The target is a DUF1844 domain-containing protein from the PVC group of bacteria, and the sequence shown may be only one domain of it. The binder is a nanobody, a single antibody domain that reaches its target mainly through three loops, CDR1, CDR2 and CDR3. Every structure and every change in binding described here was computed; none was measured in a laboratory.

Target: MPEASFSFFVTTLAMQATIALGDVPEPQTNKSQENLPQAKFIVDTLGMLQEKTKGNLTQEEAALIEGVLYELRMSYVQKTGGKK

Starting nanobody: QVQLVESGGGLVQTGGSLRLSCAASGRTFLIISTGWFRQAPGKEREFVSSIDVFDGKTFYANSVKGRFTISRDNAKNTVYLQMNSLKAEDTAVYYCAASYDPTQPLISPSVANYWGQGTQVTVSS

In silico complex, binder last:
């Protein structure tokens, strides 16, 4: 188990959201499934973490969560905006 | 998506050294481990070495232990394979691979989720 860190925690959540968006298959089952309510919850959680930690992150940590949120929100919008 | 680009291959004499690089781009936050596999003509792709992103644990095939060293530059999303004391049997196309599976070490091709295009390493007498 790696040491606890902001970067590791954010990465773990980001991977779970990416799986929930259906953007990559679940590693253990190798199946892709969308669970958009779960994806939204995780993305919103990351957004909350970014806000609660504002001003208290290293440059690397801030860049990581900003980039993760950008990518995940773009995917979420595509999944909801591209489907009627 | 994740893209992997290898560099550093080439022609070298027996006993020589090469350093391979694998630069990752795209959604690099997905990468839990990165490693190297190789394939000689007429043979199956075989494991060479891998490194876990967060705890830095390294793995080596028995045939390369003591001669090859894997390392990672976290700031550049780049993994290196330093190959020393090269032998003719090291001649192969070397492929960078990456995995987002946190439950399995990247020591088998079946664990890899992403592959580079490969770089040729030729070791001559």
């Amino acid at each position: 188990m790696p040491e606890a860190s902001f970067s590791f925690f954010v990465t773990t959540l980001a991977m779970q959201a990416t799986i929930a968006l259906g953007d990559v298959p679940e590693p253990q089952t190798n199946k892709s499934q969308e669970n958009l309510p779960q994806a939204k919850f995780i993305v919103d959680t990351l957004g909350m973490l970014q806000e609660k930690t504002k001003g208290n992150l290293t440059q690397e940590e801030a860049a990581l969560i900003e980039g993760v949120l950008y990518e995940l929100r773009m995917s979420y919008v595509q999944k909801t905006g591209g489907k009627k | 998506q994740v893209q992997l680009v290898e560099s550093g291959g080439g022609l070298v004499q027996t006993g020589g050294s090469l350093r391979l690089s694998c630069a990752a781009s795209g959604r690099t936050f997905l990468i839990i481990s990165t490693g190297w596999f190789r394939q000689a003509p007429g043979k199956e792709r075989e494991f060479v070495s891998s490194i876990d992103v967060f705890d830095g644990k390294t793995f080596y095939a028995n045939s390369v232990k003591g001669r090859f060293t894997i390392s990672r530059d976290n700031a550049k999303n780049t993994v290196y394979l330093q190959m020393n004391s090269l032998k003719a049997e090291d001649t192969a196309v070397y492929y960078c691979a990456a995995s987002y599976d946190p439950t399995q070490p990247l020591i088998s091709p079946s664990v890899a989720n992403y592959w580079g295009q490969g770089t040729q390493v030729t070791v001559s007498s």

Residues are numbered sequentially along each chain as shown. The site on the target is built mostly from two helical stretches. The first offers Ser7, Phe8, Thr11, Ala14, Met15 and Thr18; the second offers Glu60, Leu64, Val68, Glu71, Leu72 and Ser75. Loop residues Pro2, Asp23, Val24 and Pro25 complete it. The surface is thus largely nonpolar, with small polar residues among the greasy ones and acidic groups at Asp23, Glu60 and Glu71.

In the starting model, CDR1 of the binder placed Arg27 in a salt bridge with the target's Asp23 and Glu71, Phe29 against Ala14, Val68 and Glu71, and Leu30 against Thr18. In CDR2, Phe54 covered Pro2, Ser7, Phe8 and Thr11, while Asp55 touched Pro2. In CDR3, Tyr100 lay against Val24 and Pro27 and hydrogen-bonded to the backbone of Pro25, Asp101 also met Pro27, and Pro102 met Met15. This design was the first template, the reference against which each variant was compared.

## Trial 1: Phe29Leu + Asp55Tyr

This pair changed one residue in CDR1 and one in CDR2. Binding outlook: likely negative, by a wide margin, so the template stayed as it was. Phe29 had rested on the target's Ala14, Val68 and Glu71, and Asp55 on Pro2. With Leu29 and Tyr55 the model could not settle on a reliable placement, so no new contacts can be read. Leucine is nonpolar but lacks an aromatic ring, which may have mattered at position 29; the part played by Tyr55 cannot be separated.

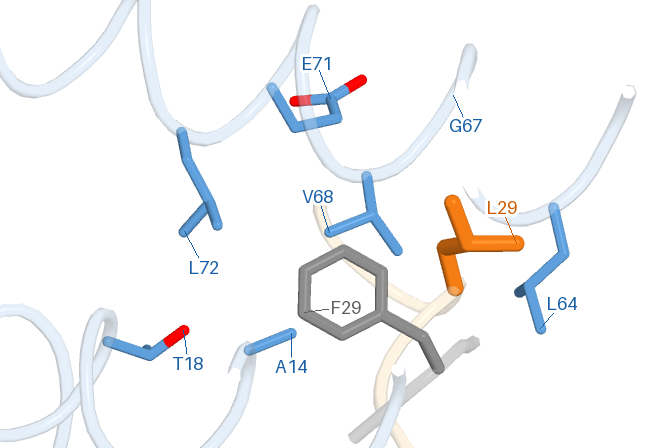
Close-up of Phe29Leu, with the old side chain in gray, the new one in orange, and target residues including Ala14, Val68 and Glu71 in blue. Each close-up shows one of several predicted models, with close polar atoms joined by dashes; the text follows the consensus of the predictions, so the two can differ.

## Trial 2: Arg27Tyr + Asp55Gly

Here the substitutions again fell in CDR1 and CDR2. In the Arg27Tyr + Asp55Gly variant, the modelled interaction with the target was greatly weakened, and the template was kept. Arg27 had formed the salt bridge with the target's Asp23 and Glu71; Asp55 had touched Pro2. The variant's binding pose was too uncertain to interpret. Tyrosine carries no positive charge, so it could not have replaced that salt bridge, a likely part of the loss. Glycine, with no side chain to offer Pro2, may have added to it.

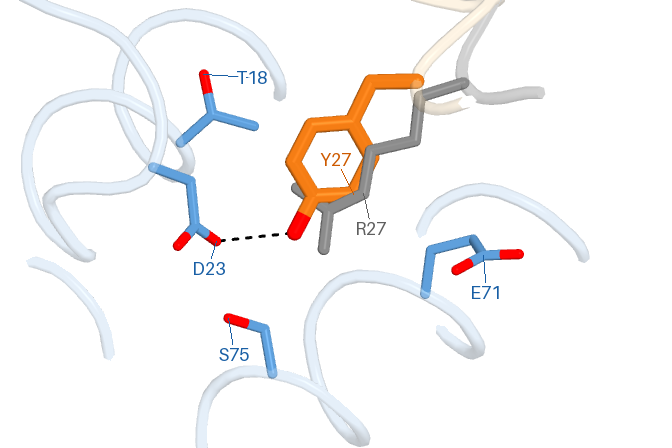
Close-up of Arg27Tyr, with the target's Thr18, Asp23, Glu71 and Ser75.

## Trial 3: Pro102Arg + Tyr114Asn

Both positions lie in CDR3. Predicted affinity of the binder for the target, with the template as reference, was maintained; the template was not replaced. Pro102 had met the target's Met15. Arg102 instead lay against Phe8 and Thr12 and hydrogen-bonded to Thr11 and Thr12. Tyr114 had made only slight contact with Val24, and Asn114 made none that lasted. Elsewhere, Leu30 gained Met15, while Tyr100 lost its hydrogen bond to the backbone of Pro25, and both Tyr100 and Asp101 lost Pro27. The new polar contacts probably offset these losses.

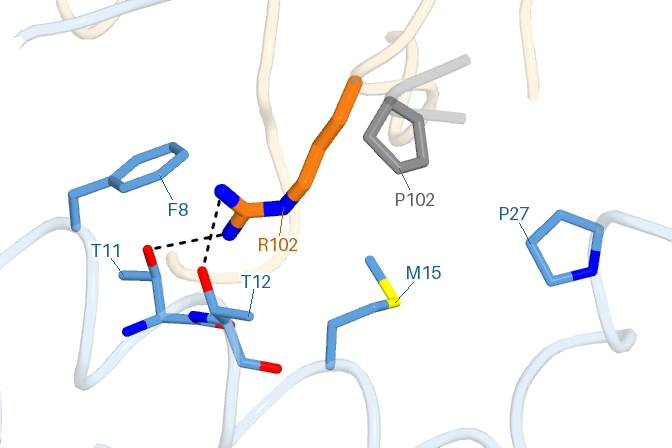
Close-up of Pro102Arg, with the target's Phe8, Thr11, Thr12, Met15 and Pro27.

## Trial 4: Phe54Pro + Tyr100Ile

This trial paired a CDR2 substitution with one in CDR3. Introducing Phe54Pro + Tyr100Ile was predicted to lower binding to the target severely, and the template remained. Phe54 had covered the target's Pro2, Ser7, Phe8 and Thr11; Tyr100 had held Val24, Pro27 and the backbone of Pro25. No dependable complex emerged for the variant. Both replacements removed an aromatic ring, and proline is also much smaller than phenylalanine, so lost coverage is a reasonable suspicion. The two effects remain tangled.

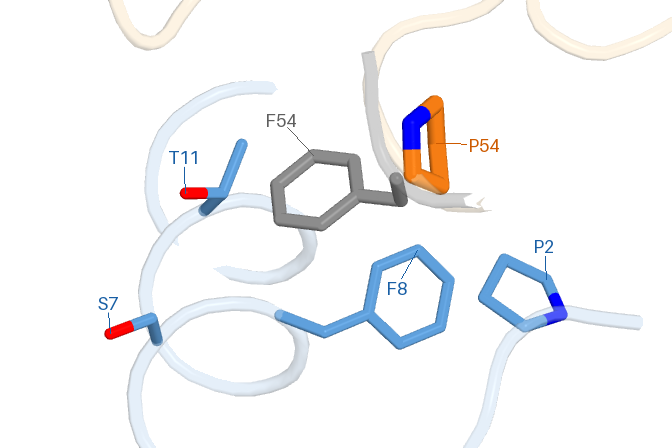
Close-up of Phe54Pro, with the variant laid onto the earlier design's pose, beside the target's Pro2, Ser7, Phe8 and Thr11.

## Trial 5: Arg27Lys + Phe54Leu

Two conservative-looking substitutions, in CDR1 and CDR2, were combined here. The variant was likely to bind the target far less avidly than the template, which was retained. Arg27 had bridged the target's Asp23 and Glu71, and Phe54 had covered Pro2, Ser7, Phe8 and Thr11. The model gave no trustworthy arrangement for Lys27 or Leu54. Lysine keeps the positive charge, so lost charge cannot be the explanation. The missing aromatic ring at position 54 may be part of it, but the contacts do not say which substitution did the harm.

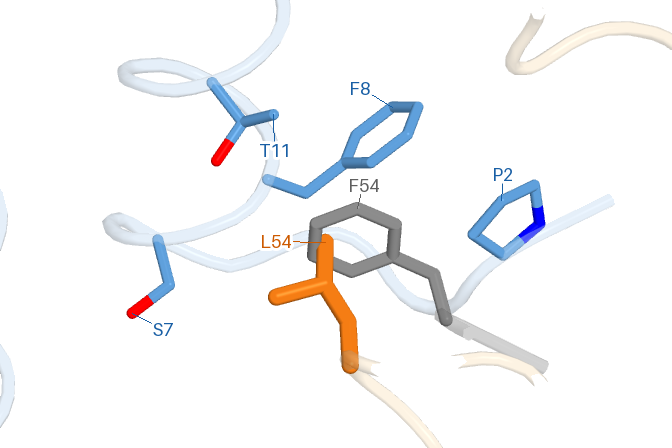
Close-up of Phe54Leu, with the target's Pro2, Ser7, Phe8 and Thr11.

## Trial 6: Phe29Ile + Thr103Gln

These substitutions fell in CDR1 and CDR3. Binding outlook: likely negative, again by a large step, leaving the template unchanged. Phe29 had been set against the target's Ala14, Val68 and Glu71, whereas Thr103 had only grazed Gln28. The variant's pose was not reliable. Since Thr103 contributed so little, the change at position 29 is the likelier source of trouble: isoleucine is nonpolar, but it is smaller than phenylalanine and not aromatic. That remains an inference, because Gln103 came with it.

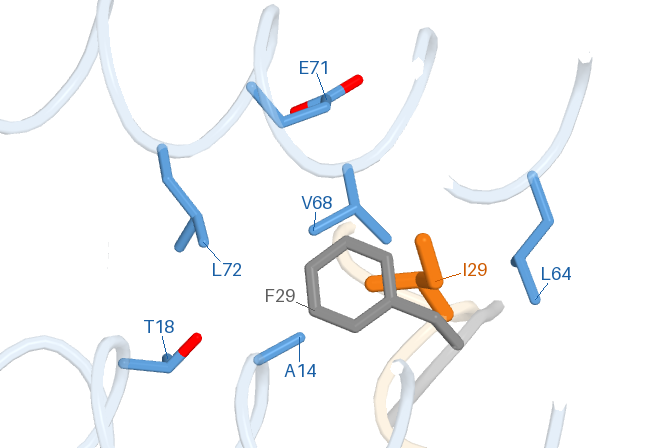
Close-up of Phe29Ile, with target residues including Ala14, Leu64, Val68 and Glu71.

## Trial 7: Phe29Asp + Tyr100Trp

CDR1 and CDR3 were altered together once more. In the Phe29Asp + Tyr100Trp variant, the modelled interaction with the target was drastically weakened, and the template stood. Phe29 had lain on the target's Ala14, Val68 and Glu71; Tyr100 had met Val24 and Pro27 and bonded to the backbone of Pro25. Neither new residue could be placed with assurance. Aspartate puts a negative charge where the target offers nonpolar surface and the acidic Glu71, a plausible clash of chemistry. Whether Trp100 helped or hurt cannot be told.

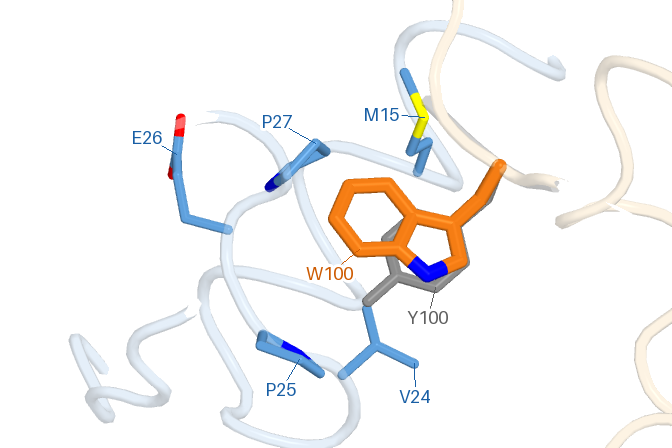
Close-up of Tyr100Trp, with the variant laid onto the earlier design's pose, beside the target's Met15, Val24, Pro25, Glu26 and Pro27.

## Trial 8: Arg27Tyr + Phe29Tyr

Both substitutions sat in CDR1. Predicted affinity of the binder for the target, with the template as reference, decreased sharply, so nothing was carried forward. Arg27 had supplied the salt bridge to the target's Asp23 and Glu71, and Phe29 the contact with Ala14, Val68 and Glu71. The model returned no convincing pose. Tyr27 lacks the charge needed for the salt bridge. Tyr29 keeps the aromatic ring but adds a polar hydroxyl, which may suit the nonpolar part of this surface less well.

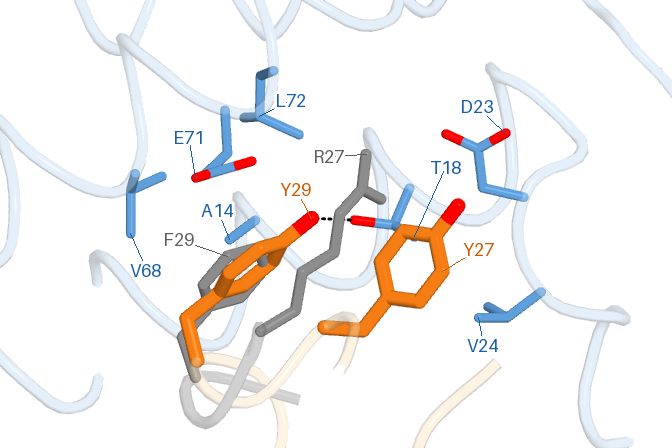
Close-up of Phe29Tyr and Arg27Tyr, with target residues including Ala14, Asp23, Val68 and Glu71.

## Trial 9: Asp55Val + Asp101Glu

One substitution was in CDR2, the other in CDR3. Introducing Asp55Val + Asp101Glu was predicted to lower binding to the target by a wide margin, and the template was kept. Each aspartate had touched a proline of the target: Asp55 met Pro2, and Asp101 met Pro27. The variant had no well-defined placement. Valine removes a charge and glutamate retains one, yet these modest contacts do not account for so large a predicted loss.

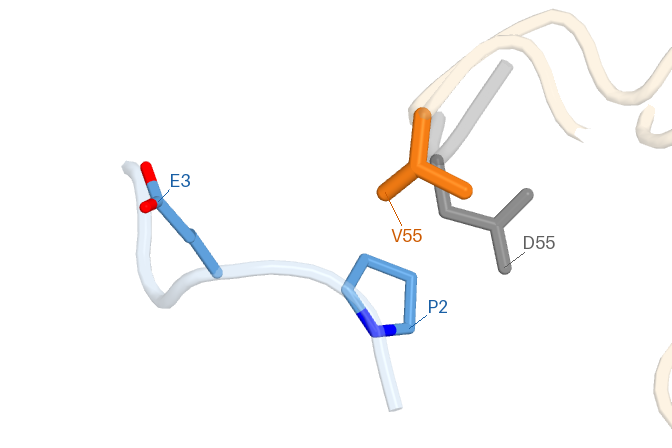
Close-up of Asp55Val, with the variant laid onto the earlier design's pose, beside the target's Pro2 and Glu3.

## Trial 10: Phe54Val + Tyr100Ser

CDR2 and CDR3 each received a smaller side chain. The variant was likely to bind the target far less avidly than the template, which was not replaced. Phe54 had spread over the target's Pro2, Ser7, Phe8 and Thr11; Tyr100 had reached Val24, Pro27 and the backbone of Pro25. The modelled complex was too uncertain to show what Val54 and Ser100 touched. The loss of bulk and of aromatic rings at both positions probably left the target less well covered, though the shares are unknown.

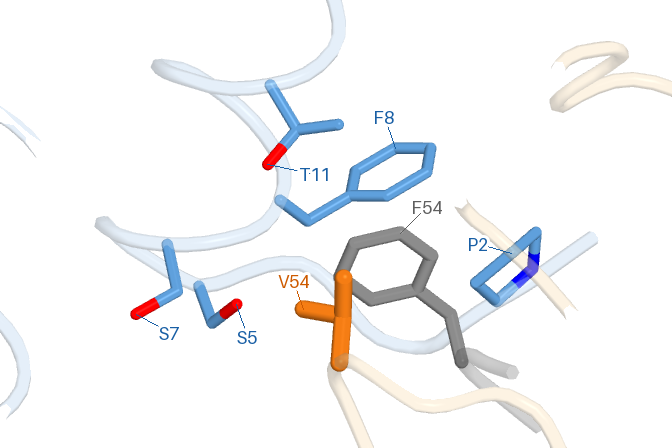
Close-up of Phe54Val, with the target's Pro2, Ser5, Ser7, Phe8 and Thr11.

## Trial 11: Phe54Ile + Asp101Phe

This pair again joined CDR2 and CDR3. Binding outlook: likely negative, and heavily so; the template was unchanged. Phe54 had engaged the target's Pro2, Ser7, Phe8 and Thr11, and Asp101 had met Pro27. No steady picture of the new interface was obtained. Isoleucine is nonpolar but not aromatic, which may have cost contact at position 54. Phe101 exchanged a charged side chain for a large nonpolar one, and its effect cannot be isolated.

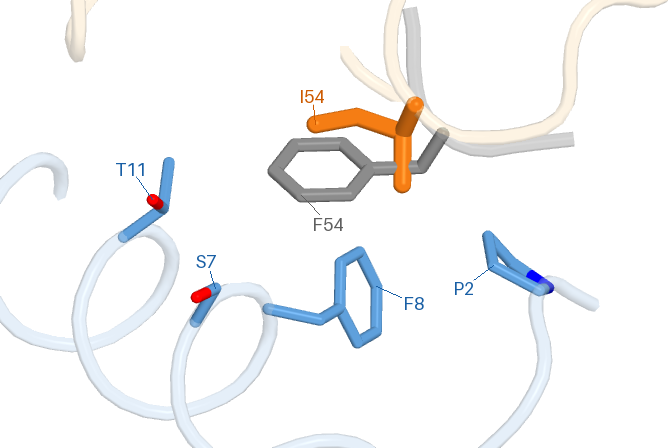
Close-up of Phe54Ile, with the variant laid onto the earlier design's pose, beside the target's Pro2, Ser7, Phe8 and Thr11.

## Trial 12: Tyr100Phe + Thr103Val

Both substitutions lay in CDR3, and each removed a hydroxyl group. In the Tyr100Phe + Thr103Val variant, the modelled interaction with the target was greatly weakened, so the template remained. Tyr100 had met the target's Val24 and Pro27 and hydrogen-bonded to the backbone of Pro25; Thr103 had only grazed Gln28. The variant lacked a credible pose. Phe100 cannot make the tyrosine's hydrogen bond, but Trial 3 lost that same bond at no predicted cost. The contacts therefore leave the size of this drop unexplained.

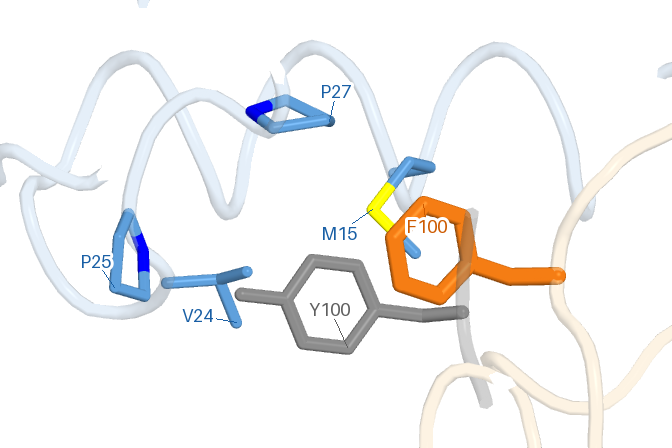
Close-up of Tyr100Phe, with the target's Met15, Val24, Pro25 and Pro27.

## Trial 13: Phe54His + Tyr100Arg

The positions were one in CDR2 and one in CDR3. Predicted affinity of the binder for the target, with the template as reference, increased, and this variant became the new template. Phe54 had covered the target's Pro2, Ser7, Phe8 and Thr11. His54 gave up Pro2 but kept the other three, adding hydrogen bonds to Ser7 and Thr11. Tyr100 had relied on Val24, Pro27 and the backbone of Pro25; Arg100 kept Val24 and gained Met15.

Elsewhere, the binder's Gln1 hydrogen-bonded to the backbone of Asp23, Phe29 added Leu72 and Leu30 added Met15, while Asp101 lost Pro27 and Pro102 lost Met15. Histidine's ring can both cover nonpolar surface and hydrogen-bond, which may have helped, but the gain belongs to the pair.

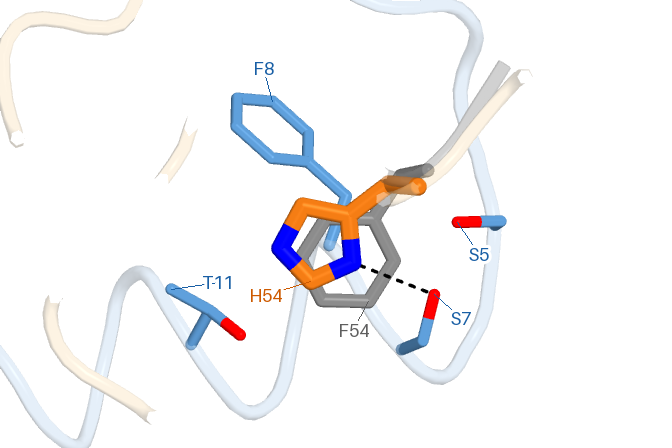
Close-up of Phe54His, with the old binder laid onto the new pose, beside the target's Ser5, Ser7, Phe8 and Thr11.

## Trial 14: Ile32Val + Asp52Glu

These were small changes, in CDR1 and CDR2. Introducing Ile32Val + Asp52Glu was predicted to lower binding to the target, plainly though not drastically, and the template was kept. Ile32 had touched the target's Phe8 and Asp52 had touched Pro2; neither replacement held a stable contact. His54 also lost its hydrogen bond to Ser7, and Pro102 lost a backbone-to-backbone hydrogen bond with Met1. Valine is slightly smaller than isoleucine, which may explain the lost touch on Phe8. Glutamate kept the charge, so charge alone does not explain the result.

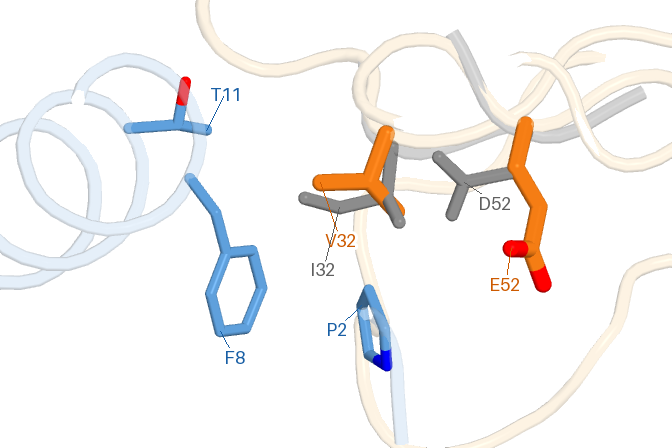
Close-up of Ile32Val and Asp52Glu, with the target's Pro2, Phe8 and Thr11.

## Trial 15: Phe29Tyr + Leu30Val

Neighbouring CDR1 residues changed together. The variant was likely to bind the target far less avidly than the template, which stayed in place. Phe29 had rested on the target's Ala14, Val68, Glu71 and Leu72, and Leu30 on Met15 and Thr18. The computed pose could not be trusted. Tyr29 brought a polar hydroxyl to a largely nonpolar area, and Val30 was smaller than leucine; either may have contributed.

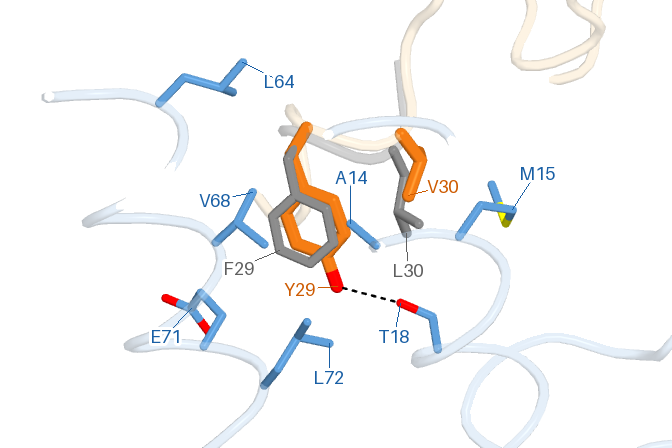
Close-up of Phe29Tyr and Leu30Val, with target residues including Ala14, Met15, Thr18, Val68 and Leu72.

## Trial 16: Phe29Thr + Arg100Tyr

This variant altered CDR1 and returned position 100 in CDR3 to its original tyrosine. Binding outlook: likely negative, by a wide margin, and the template did not change. Phe29 had covered the target's Ala14, Val68, Glu71 and Leu72; Arg100 had met Met15 and Val24. The interface could not be resolved with any certainty. Threonine is small, polar and not aromatic, so it probably served the nonpolar surface poorly. The cost of giving up Arg100 cannot be separated from that.

## Trial 17: Leu30Arg + His54Tyr

The substitutions were in CDR1 and CDR2. In the Leu30Arg + His54Tyr variant, the modelled interaction with the target was severely weakened, and the template was retained. Leu30 had lain against the target's Met15 and Thr18. His54 had covered Ser7, Phe8 and Thr11, with hydrogen bonds to Ser7 and Thr11. The variant yielded no pose worth interpreting. Arg30 placed a charge where a nonpolar side chain had met Met15, a possible penalty. Tyr54 is aromatic, so loss of a ring cannot be blamed at that position.

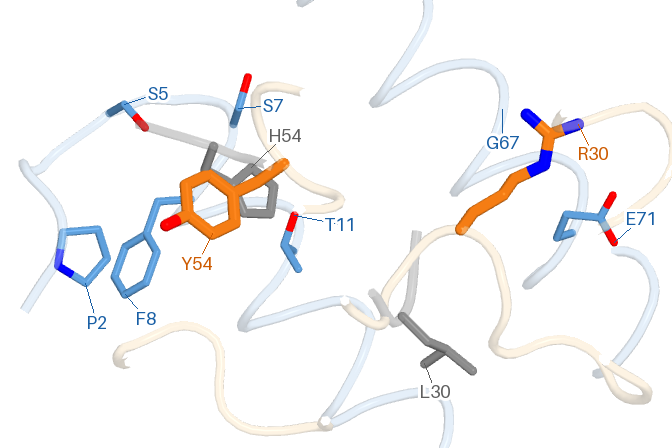
Close-up of His54Tyr and Leu30Arg, with target residues including Ser7, Phe8, Thr11 and Glu71.

## Trial 18: His54Phe + Pro102Leu

This pair restored the original phenylalanine in CDR2 and changed a proline in CDR3. Predicted affinity of the binder for the target, with the template as reference, increased by a large step, and the variant became the new template. His54 had covered the target's Ser7, Phe8 and Thr11 and hydrogen-bonded to Ser7 and Thr11. Phe54 gave up those bonds but regained Pro2 while keeping the other three. Pro102 had touched Phe8 and made a backbone-to-backbone hydrogen bond with Met1; Leu102 kept only Phe8.

Other contacts were lost too: Phe29 with Leu72, Ile32 with Phe8, and a hydrogen bond from Asn74 to Glu60. Two nonpolar side chains facing nonpolar target residues may have outweighed these losses, but the credit cannot be divided.

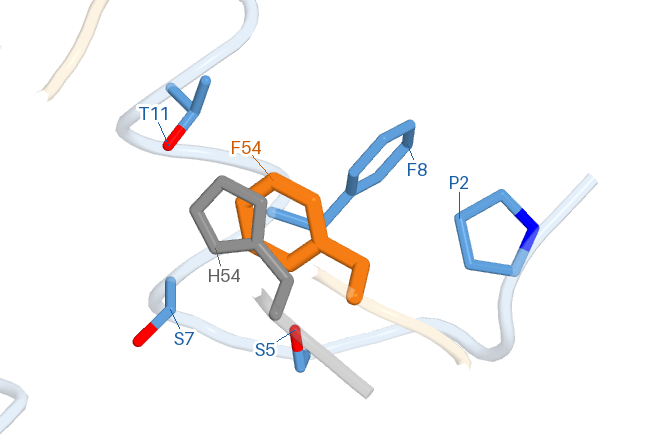
Close-up of His54Phe, with the target's Pro2, Ser5, Ser7, Phe8 and Thr11.

## Trial 19: Phe29Leu + Ile32Val

Both substitutions were in CDR1. Introducing Phe29Leu + Ile32Val was predicted to lower binding to the target drastically, so the template was kept. Phe29 had been seated on the target's Ala14, Val68 and Glu71, while Ile32 had only brushed Thr11 and Met15. The model found no secure pose. Because Ile32 contributed little, the loss of the aromatic ring at position 29 is the likelier cause, though not a proven one.

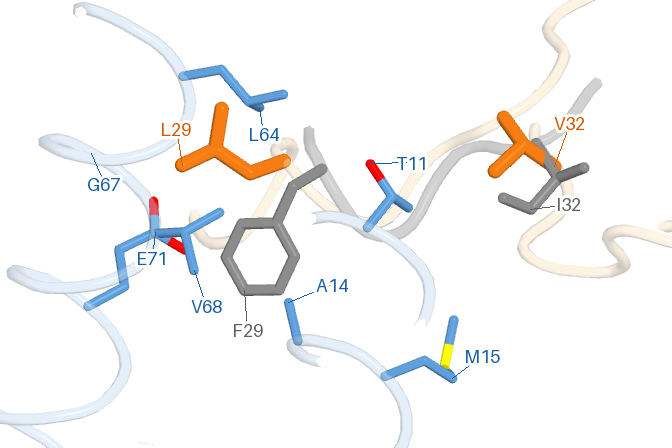
Close-up of Phe29Leu and Ile32Val, with target residues including Thr11, Ala14, Met15, Val68 and Glu71.

## The final design

The best design was the variant from Trial 18, predicted to bind far better than the starting nanobody. It differed from the start at only two positions, both in CDR3: Tyr100 had become Arg and Pro102 had become Leu. Position 54 had gone from phenylalanine to histidine and back.

Final nanobody: QVQLVESGGGLVQTGGSLRLSCAASGRTFLIISTGWFRQAPGKEREFVSSIDVFDGKTFYANSVKGRFTISRDNAKNTVYLQMNSLKAEDTAVYYCAASRDLTQPLISPSVANYWGQGTQVTVSS

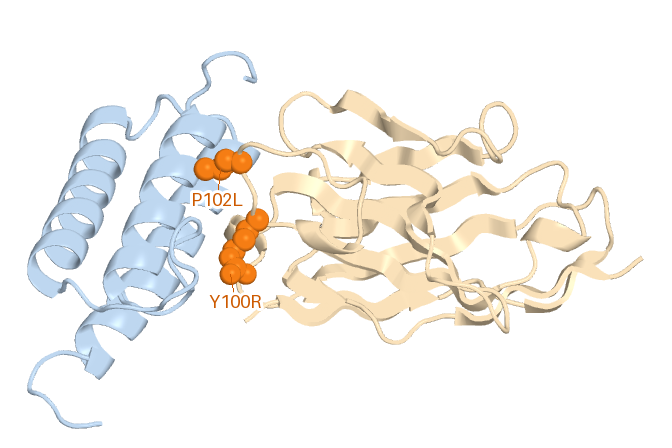
The whole final complex, with the target in pale blue, the binder in pale orange, and the side chains that differ from the start as orange spheres.

## What this target wants from a binder

The predictions favored a nonpolar aromatic side chain at position 29, in CDR1, against the target's Ala14, Val68 and Glu71. This is the best-supported lesson: leucine, isoleucine, aspartate, tyrosine and threonine all accompanied large predicted losses, with varied partners. Nearby, the predictions favored keeping Arg27, which faces the acidic Asp23 and Glu71. Tyrosine and even lysine fared badly there, though never alone. Leu30 suited Met15 and Thr18, and both valine and arginine appeared in failed pairs.

At position 54, in CDR2, phenylalanine was favored over the target's Pro2, Ser7, Phe8 and Thr11. Histidine was tolerated in one improved design. Proline, leucine, valine, isoleucine and tyrosine all came with steep predicted losses, but each had a partner that might share the blame.

In CDR3, the best design used Arg100 against Met15 and Val24, and Leu102 against Phe8. Their separate contributions are unknown. Position 102 also accepted arginine without predicted loss, so it seems more forgiving.

The predictions advise against trimming the aromatic side chains at 29 and 54, placing charge at 29, or removing the positive charge at 27. Evidence at positions 32, 52, 55, 101 and 103 is weaker, since their original contacts were slight or modest and every change came in a pair. Single substitutions at 100 and 102 would be the clearest next comparison.